# A minibinder against a PhoU domain-containing protein from Balneola sp.

Target sequence: MENRLTNKTMLQESKLNKLIASLNKLNHHILVMHNVIDTYVDVLMDLDPNSLEFVTDSYHKESLKYGELQKEIISLISSVETTEKENTIRSIVEYCESLGCFKIASDLEQLRVETKENANLMDQKHSKMINLLLFASSCNADTLKDIYSLADNNYKAYDASGQIDMNGIGIGLNHQV

Starting binder: MKSLAERIREALRSGRPDDELYEYVSEADRAFAAFLDYAFDDNPISAEELLRFYAEFYARFGE

A model of the two together, with the target as the first chain:
Amino acid sequence: MENRLTNKTMLQESKLNKLIASLNKLNHHILVMHNVIDTYVDVLMDLDPNSLEFVTDSYHKESLKYGELQKEIISLISSVETTEKENTIRSIVEYCESLGCFKIASDLEQLRVETKENANLMDQKHSKMINLLLFASSCNADTLKDIYSLADNNYKAYDASGQIDMNGIGIGLNHQV
Amino acid sequence: MKSLAERIREALRSGRPDDELYEYVSEADRAFAAFLDYAFDDNPISAEELLRFYAEFYARFGE
Repeated sequence: MENRLTNKTMLQESKLNKLIASLNKLNHHILVMHNVIDTYVDVLMDLDPNSLEFVTDSYHKESLKYGELQKEIISLISSVETTEKENTIRSIVEYCESLGCFKIASDLEQLRVETKENANLMDQKHSKMINLLLFASSCNADTLKDIYSLADNNYKAYDASGQIDMNGIGIGLNHQV
Repeated sequence: MKSLAERIREALRSGRPDDELYEYVSEADRAFAAFLDYAFDDNPISAEELLRFYAEFYARFGE
């Protein structure tokens, strides 16, 4: 058995293995978030009111799970005793390397790189979703006002010559979602 | 108590995506980005700062 192992070192190894397991869970859940956000974007672009409640519930549910995984990882990072005042995953990797714990350091470094890449992609998808929500909010309000004004004027003109048979309904309902 | 999705859907029935939906998604993105800054950045925010973001987010938009 290693002479460098103490009760403190064994406790730290348990914390580090839990951190690796939680990062694996987080990385897999980021892929879930990719799909949820992509689906939400599709619903927003298609203006499908029947799907909006489902994708909103899915986004909320999966975002809460993602947040809970992040809180667990924050707690585990904070619990590792290193030479740093505050840890990051990178500083923990460097600390493990300094102790000769190369397997744990390698596993953490691989997960760090993979998770960062997947989370950055998630952030890009999230920004697209946010831009669509902002655009739809601004455009729908102005569009409804303009359409209502034009329909009012056109309705008076069409009333003199004939009635619009269909699609004279509230245009806001067709673009609401 | 109404779910967040129900509140957002009710606001959308008012004829526009509302500020609550936009703010919810925007604040979730900010909290998730702060985690990346904490865990992966060269100049990280503190754990206390990050947890304050999460507490504010859940107070406004959580369960």

All structures and binding effects described here are computed predictions, and none has been measured.

## The binder's second and third helices

Problem: Determine whether predicted binding rises after Leu36→Lys/Tyr54→Gln.

Solution: Yes, it rises sharply, and this candidate becomes the best design so far. In helix 2, Leu36 only packs against the target's Ala119. Lysine keeps that contact and adds a hydrogen bond to Asn120 and a salt bridge to Asp123, which suggests a site suited to a long, positive side chain. In helix 3, Gln54 keeps tyrosine's hydrogen bond to the target's Gln70 but gives up its packing. Neither swap can claim the gain alone.

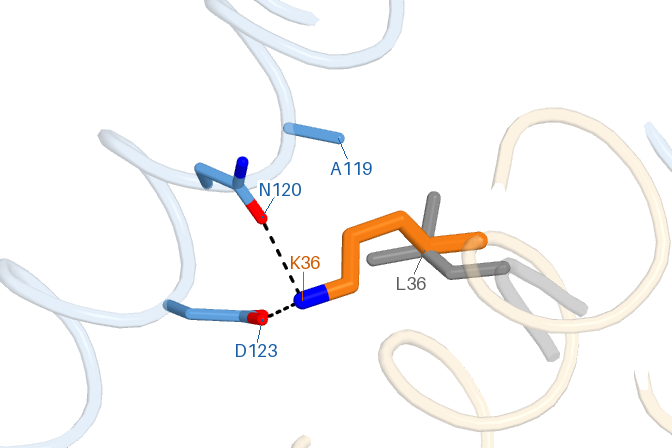
Leu36→Lys beside Ala119, Asn120 and Asp123, with the old side chain gray, the new one orange and the target's residues blue. The close-ups each come from a single predicted structure, whose polar contacts are dashed; the text follows the consensus of the predictions, so the two can differ.

Problem: Would the Val25→Phe/Tyr38→Phe candidate be expected to bind better or worse than the best design so far?

Solution: Worse, so it is set aside. Both swaps add packing from helix 2: Phe25 reaches the target's Tyr59, and Phe38 its Ile77. However, the binder's Pro17, Leu21 and Tyr22 lose contacts with the target's Ser137, Leu133 and Ile130, respectively, which may outweigh the additions.

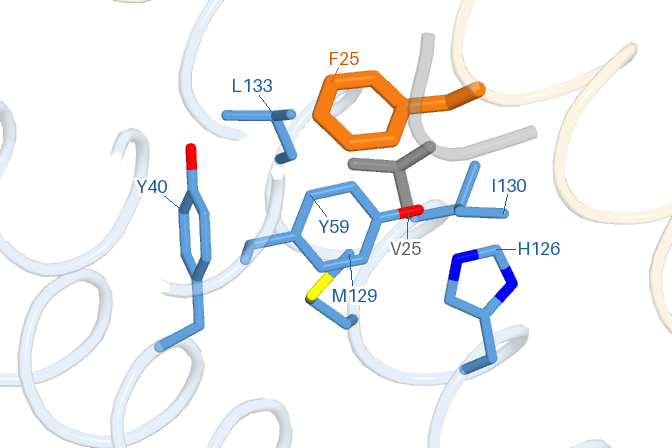
Val25→Phe among the target's Tyr59, Met129, Ile130 and Leu133.

Problem: Does predicted binding survive Ala28→Met/Asp29→His intact?

Solution: Yes, intact but no better, so neither swap is kept. Met28 extends alanine's contact with the target's Tyr59 to Ser63. His29 removes a negative charge near the target's Asp123 and still packs on His126 and Ile130. The contacts do not explain why that apparent relief brings no gain.

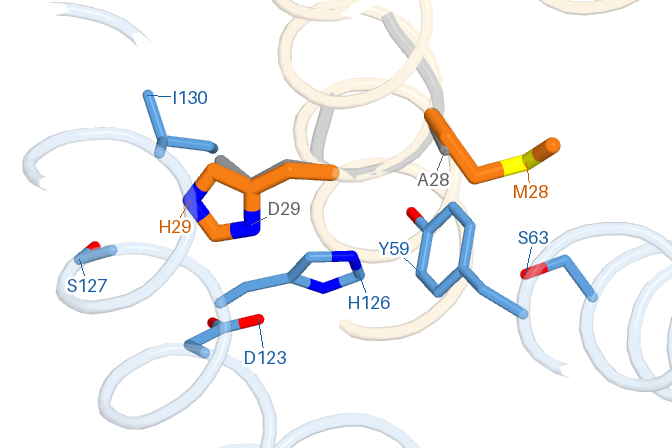
Ala28→Met/Asp29→His near the target's Tyr59, Ser63, Asp123 and His126.

## Helix 1 and the middle of helix 2

Problem: In predicted binding, is Ile8→Ala/Ala11→Val an improvement or a regression?

Solution: An improvement, and both swaps carry forward. Ile8 only grazes the target's Leu52 and Thr56, yet the smaller alanine packs on both. Val11 reaches the target's Ser137, where alanine has no steady contact. The binder's Ala5, Arg9 and Leu12 also gain contacts, so the pair may let helix 1 settle more snugly.

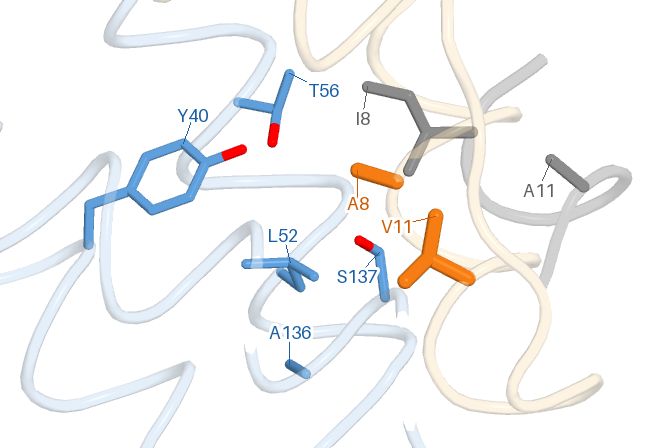
Ile8→Ala/Ala11→Val beside the target's Leu52, Thr56 and Ser137.

Problem: Determine whether predicted binding rises after Val11→Arg/Lys36→Asn.

Solution: No, it falls steeply, and the candidate is dropped. Arg11 loses valine's contact with the target's Ser137. Asn36, short and neutral, still touches the target's Ala119 but loses the bonds to Asn120 and Asp123. The binder shifts and helix 1 sheds contacts. Either swap could be responsible.

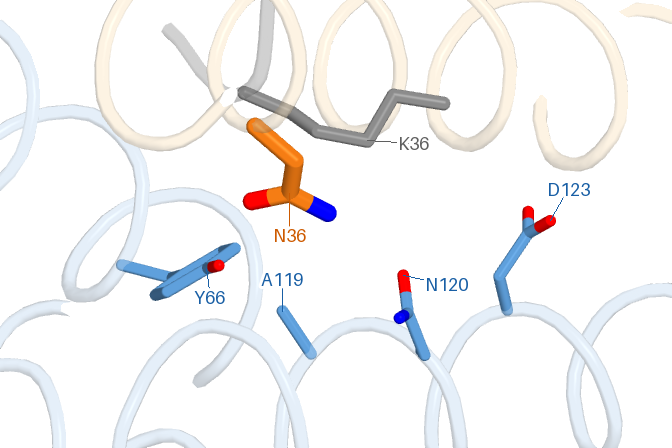
Lys36→Asn near the target's Ala119, Asn120 and Asp123.

Problem: Is the Ala28→Glu candidate predicted to bind better or worse than the best design so far?

Solution: Worse, so alanine stays. It hardly touches the target's Tyr59, whereas glutamate hydrogen-bonds to Tyr59, Ser63 and His126. Those bonds may not repay the cost of stripping water from a charge, and the binder's Ala5, Leu21 and Tyr24 lose packing too. Size alone seems a poor explanation, since the candidate with Met28 holds level.

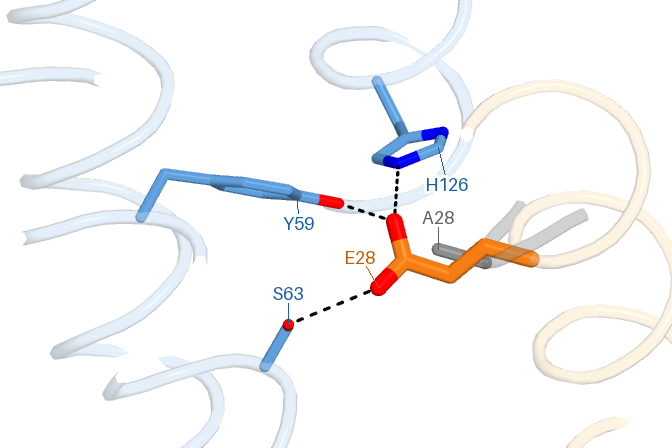
Ala28→Glu with the target's Tyr59, Ser63 and His126.

## The outer helices and the loops

Problem: Does modelled binding survive Ala47→Lys intact?

Solution: Yes, it is about unchanged, and the swap is not kept. This helix 3 position retains its backbone hydrogen bond to the target's Glu86, while lysine adds packing on Ile74 and a hydrogen bond to Ser78. Holding a flexible side chain still may cost as much as these contacts return.

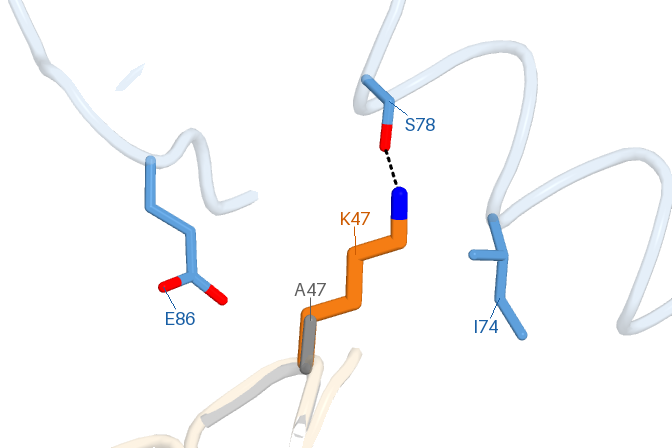
Ala47→Lys near the target's Ile74, Ser78 and Glu86.

Problem: Is Leu4→Ala/Leu21→Thr/Asp42→Glu/Glu63→Asp an improvement or a regression in predicted binding?

Solution: A regression, and all are discarded. Ala4 loses leucine's faint touch on the target's Thr56 and His60, and the smaller, polar Thr21 loses the packing on Leu133. In the loop after helix 2, Glu42 keeps the salt bridge to the target's Arg112 but not to Arg90. At the binder's tail, Asp63 loses a backbone hydrogen bond to the target's His60. The binder also shifts, and no single swap can be blamed.

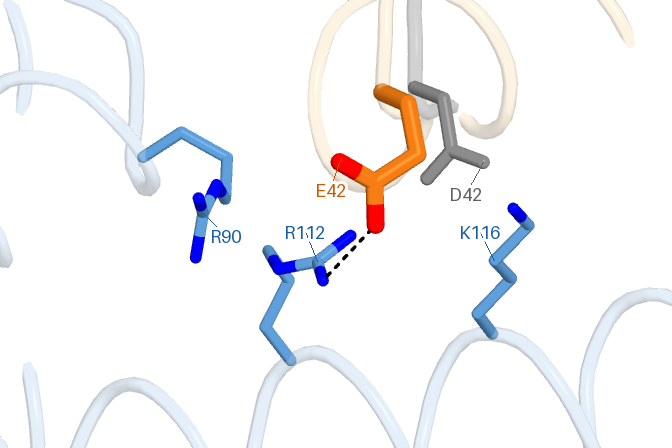
Asp42→Glu beside the target's Arg90, Arg112 and Lys116.

Problem: Determine whether computed binding rises after Glu6→Lys.

Solution: No, it stays flat, and glutamate remains. Opposite charges attract, but both side chains at this helix 1 position only brush the target's Glu53, probably too loosely for charge to matter.

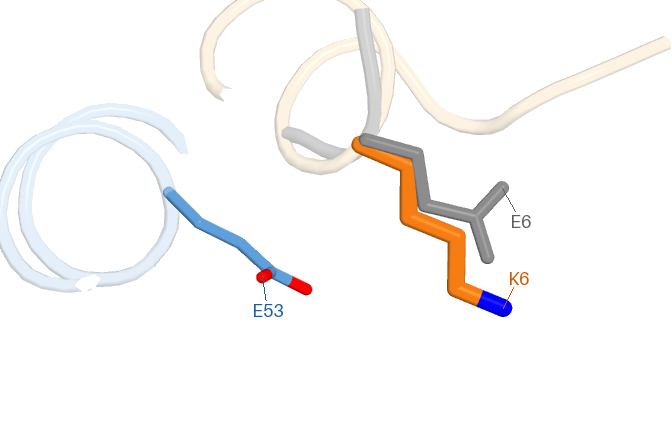
Glu6→Lys near the target's Glu53.

## Along helix 2 and the stretch before it

Problem: Would Val25→Leu/Phe40→Pro be expected to bind better or worse than the best design so far?

Solution: Far worse, and it is rejected. No reliable bound structure emerges, so only the old contacts can guide us. Val25 packs on the target's Met129, Ile130 and Leu133. Phe40 nestles among the target's Leu23, Leu26, Ile89, Arg112, Thr115 and Lys116. Proline removes that ring and can distort the end of helix 2, making it the likelier, though unproven, cause.

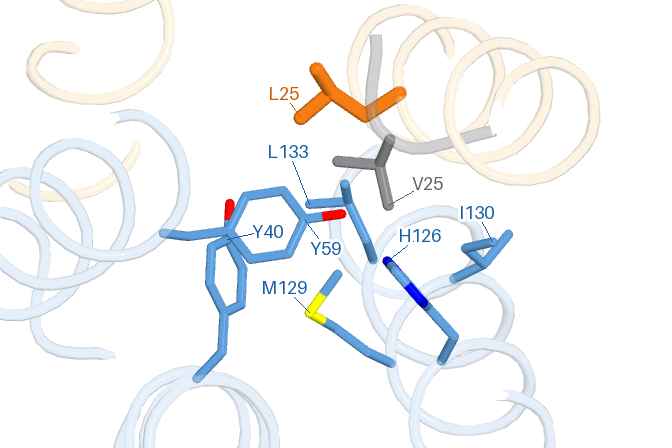
Val25→Leu, laid onto the earlier design's pose, near the target's Met129, Ile130 and Leu133.

Problem: Does predicted binding survive Ala5→Lys/Phe40→Glu intact?

Solution: No, it weakens drastically, again without a dependable bound structure, and the candidate is dropped. Lysine may crowd the spot where Ala5 lies against the target's Glu53 and Asp57, while Glu40 would bring a charge into a partly greasy site. Both candidates lacking Phe40 fare very badly, which suggests that the ring matters, although each carries another swap.

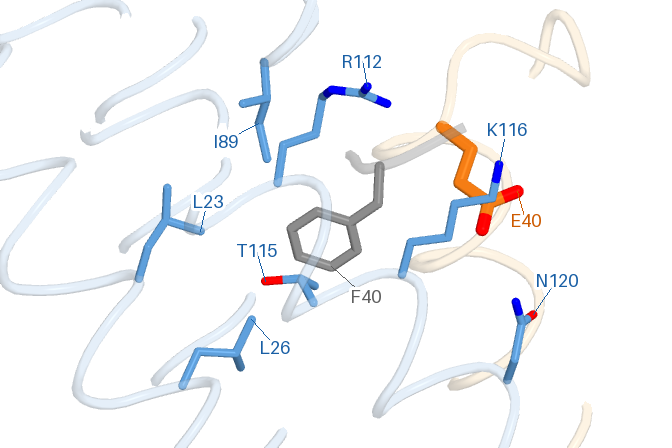
Phe40→Glu with the target's Leu23, Leu26, Ile89, Arg112 and Lys116.

Problem: In modelled binding, is Gly15→Tyr an improvement or a regression?

Solution: A regression, so glycine stays in the loop after helix 1. It skims the target from Ser137 to Ala141, whereas tyrosine packs on Pro49 and Leu52. The binder's Ala5 and Ala8 lose contacts, so the ring may pry helix 1 away, or the turn may need glycine's flexibility.

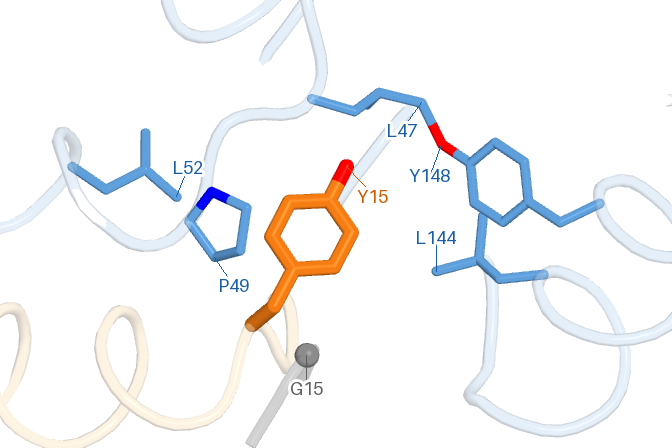
Gly15→Tyr near the target's Leu47, Pro49 and Leu52, with the old binder laid onto the new pose.

Problem: Determine whether predicted binding rises after Val25→Phe alone.

Solution: Yes, it rises, giving a new best design so far. The ring keeps valine's contacts with the target's Met129, Ile130 and Leu133 and adds Tyr40, Tyr59 and His126, apparently filling spare room in a hydrophobic pocket. The earlier candidate with this swap also carries Tyr38→Phe and lacks Ala8 and Val11, so context seems to matter.

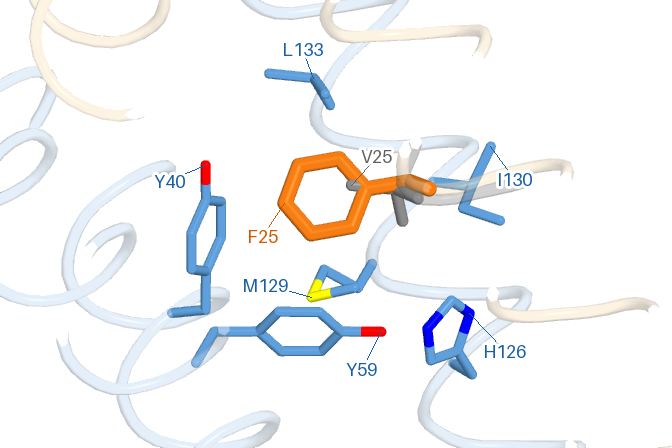
Val25→Phe among the target's Tyr40, Tyr59, His126, Met129, Ile130 and Leu133.

## The loops and helix 3

Problem: Is Tyr38→Phe/Ala39→Leu/Asp41→Asn/Tyr58→Glu predicted to bind better or worse than the best design so far?

Solution: Better, and all four carry forward. At the end of helix 2, Phe38 adds the target's Ile77 to its contact with Ile74, and Leu39 packs on Ile89, which alanine scarcely reaches. Both suit this greasy surface. In the loop, Asn41 gives up a salt bridge to the target's Lys116. In helix 3, Glu58 trades tyrosine's contacts around the target's Ser63, Leu64 and Gly67 for a salt bridge to Lys71, despite the like-charged Glu68 nearby. The credit belongs to the group.

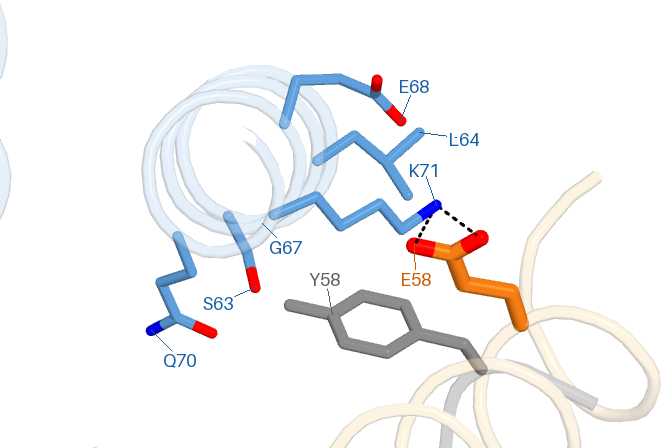
Tyr58→Glu near the target's Leu64, Gly67, Glu68 and Lys71.

Problem: Does computed binding survive Pro17→Ser/Gly62→Ala intact?

Solution: No, it weakens, and neither swap is kept. Ser17 retains proline's packing on the target's Ser137 and adds a backbone hydrogen bond, while Ala62, like glycine, only grazes the target's His60 and Leu64. These contacts do not account for the decline, though losing proline may loosen the first loop.

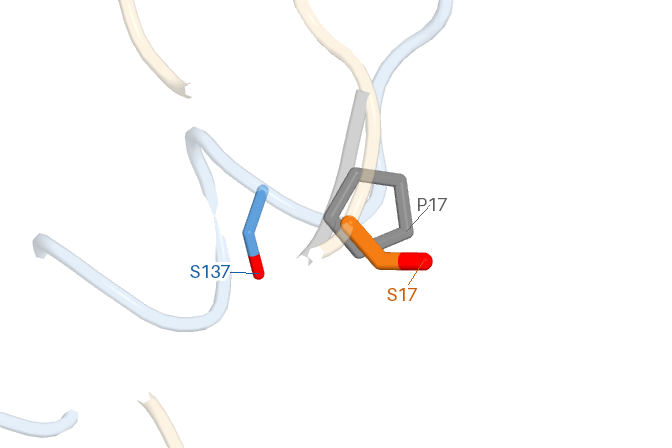
Pro17→Ser beside the target's Ser137.

Problem: In predicted binding, is Leu51→Arg an improvement or a regression?

Solution: Neither; it performs on par, and leucine stays. Both pack from helix 3 on the target's Ile74, so arginine's carbon stem can probably stand in for leucine.

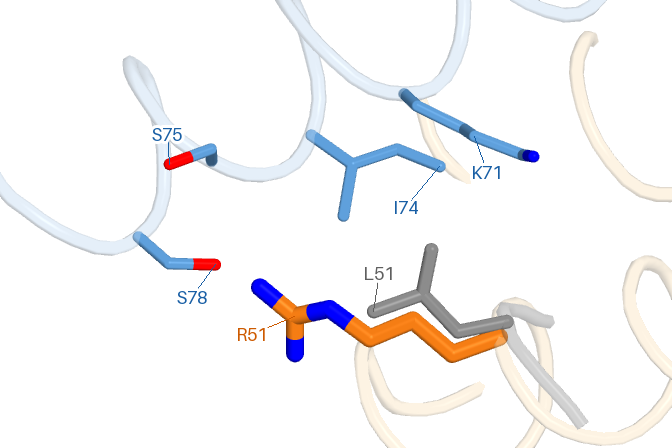
Leu51→Arg near the target's Lys71, Ile74 and Ser78.

## What this target wants

The best design overall comes from Tyr38→Phe/Ala39→Leu/Asp41→Asn/Tyr58→Glu and also carries Ala8, Val11, Phe25, Lys36 and Gln54. It is predicted to bind far better than the start.

Final binder: MKSLAERAREVLRSGRPDDELYEYFSEADRAFAAFKDFLFNDNPISAEELLRFQAEFEARFGE

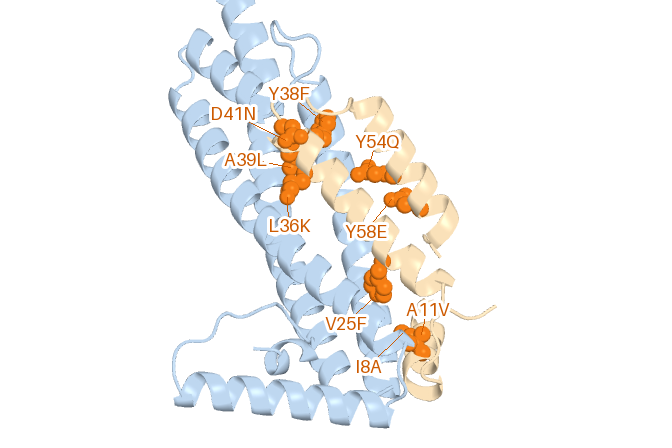
The final complex, with the target pale blue, the binder pale orange and side chains that differ from the start as orange spheres.

The predictions favor a largely hydrophobic face on helix 2. The binder's Phe25 fills the pocket by the target's Tyr59 and Leu133, with Leu21, Phe32 and Phe35 packing along the same helix. Its Phe38 and Leu39 cover the target's Ile74, Ile77 and Ile89, and Phe40 lies against Arg112, Thr115 and Lys116.

Around this face, the favored designs pair opposite charges: the binder's Arg9, Lys36, Asp42 and Glu58 meet the target's Glu53, Asp123, Arg90 and Lys71, respectively. They keep helix 1 compact, with Ala5, Ala8 and Val11, and retain Gly15 and Pro17 in the following loop.

The predictions argue against glutamate at binder position 28 and tyrosine at 15. Less certainly, because these swaps come with others, they disfavor replacing Phe40, shortening Lys36 or Leu21, and placing long, charged side chains at 5 or 11. Positive charges at 6, 47 and 51 bring no predicted gain.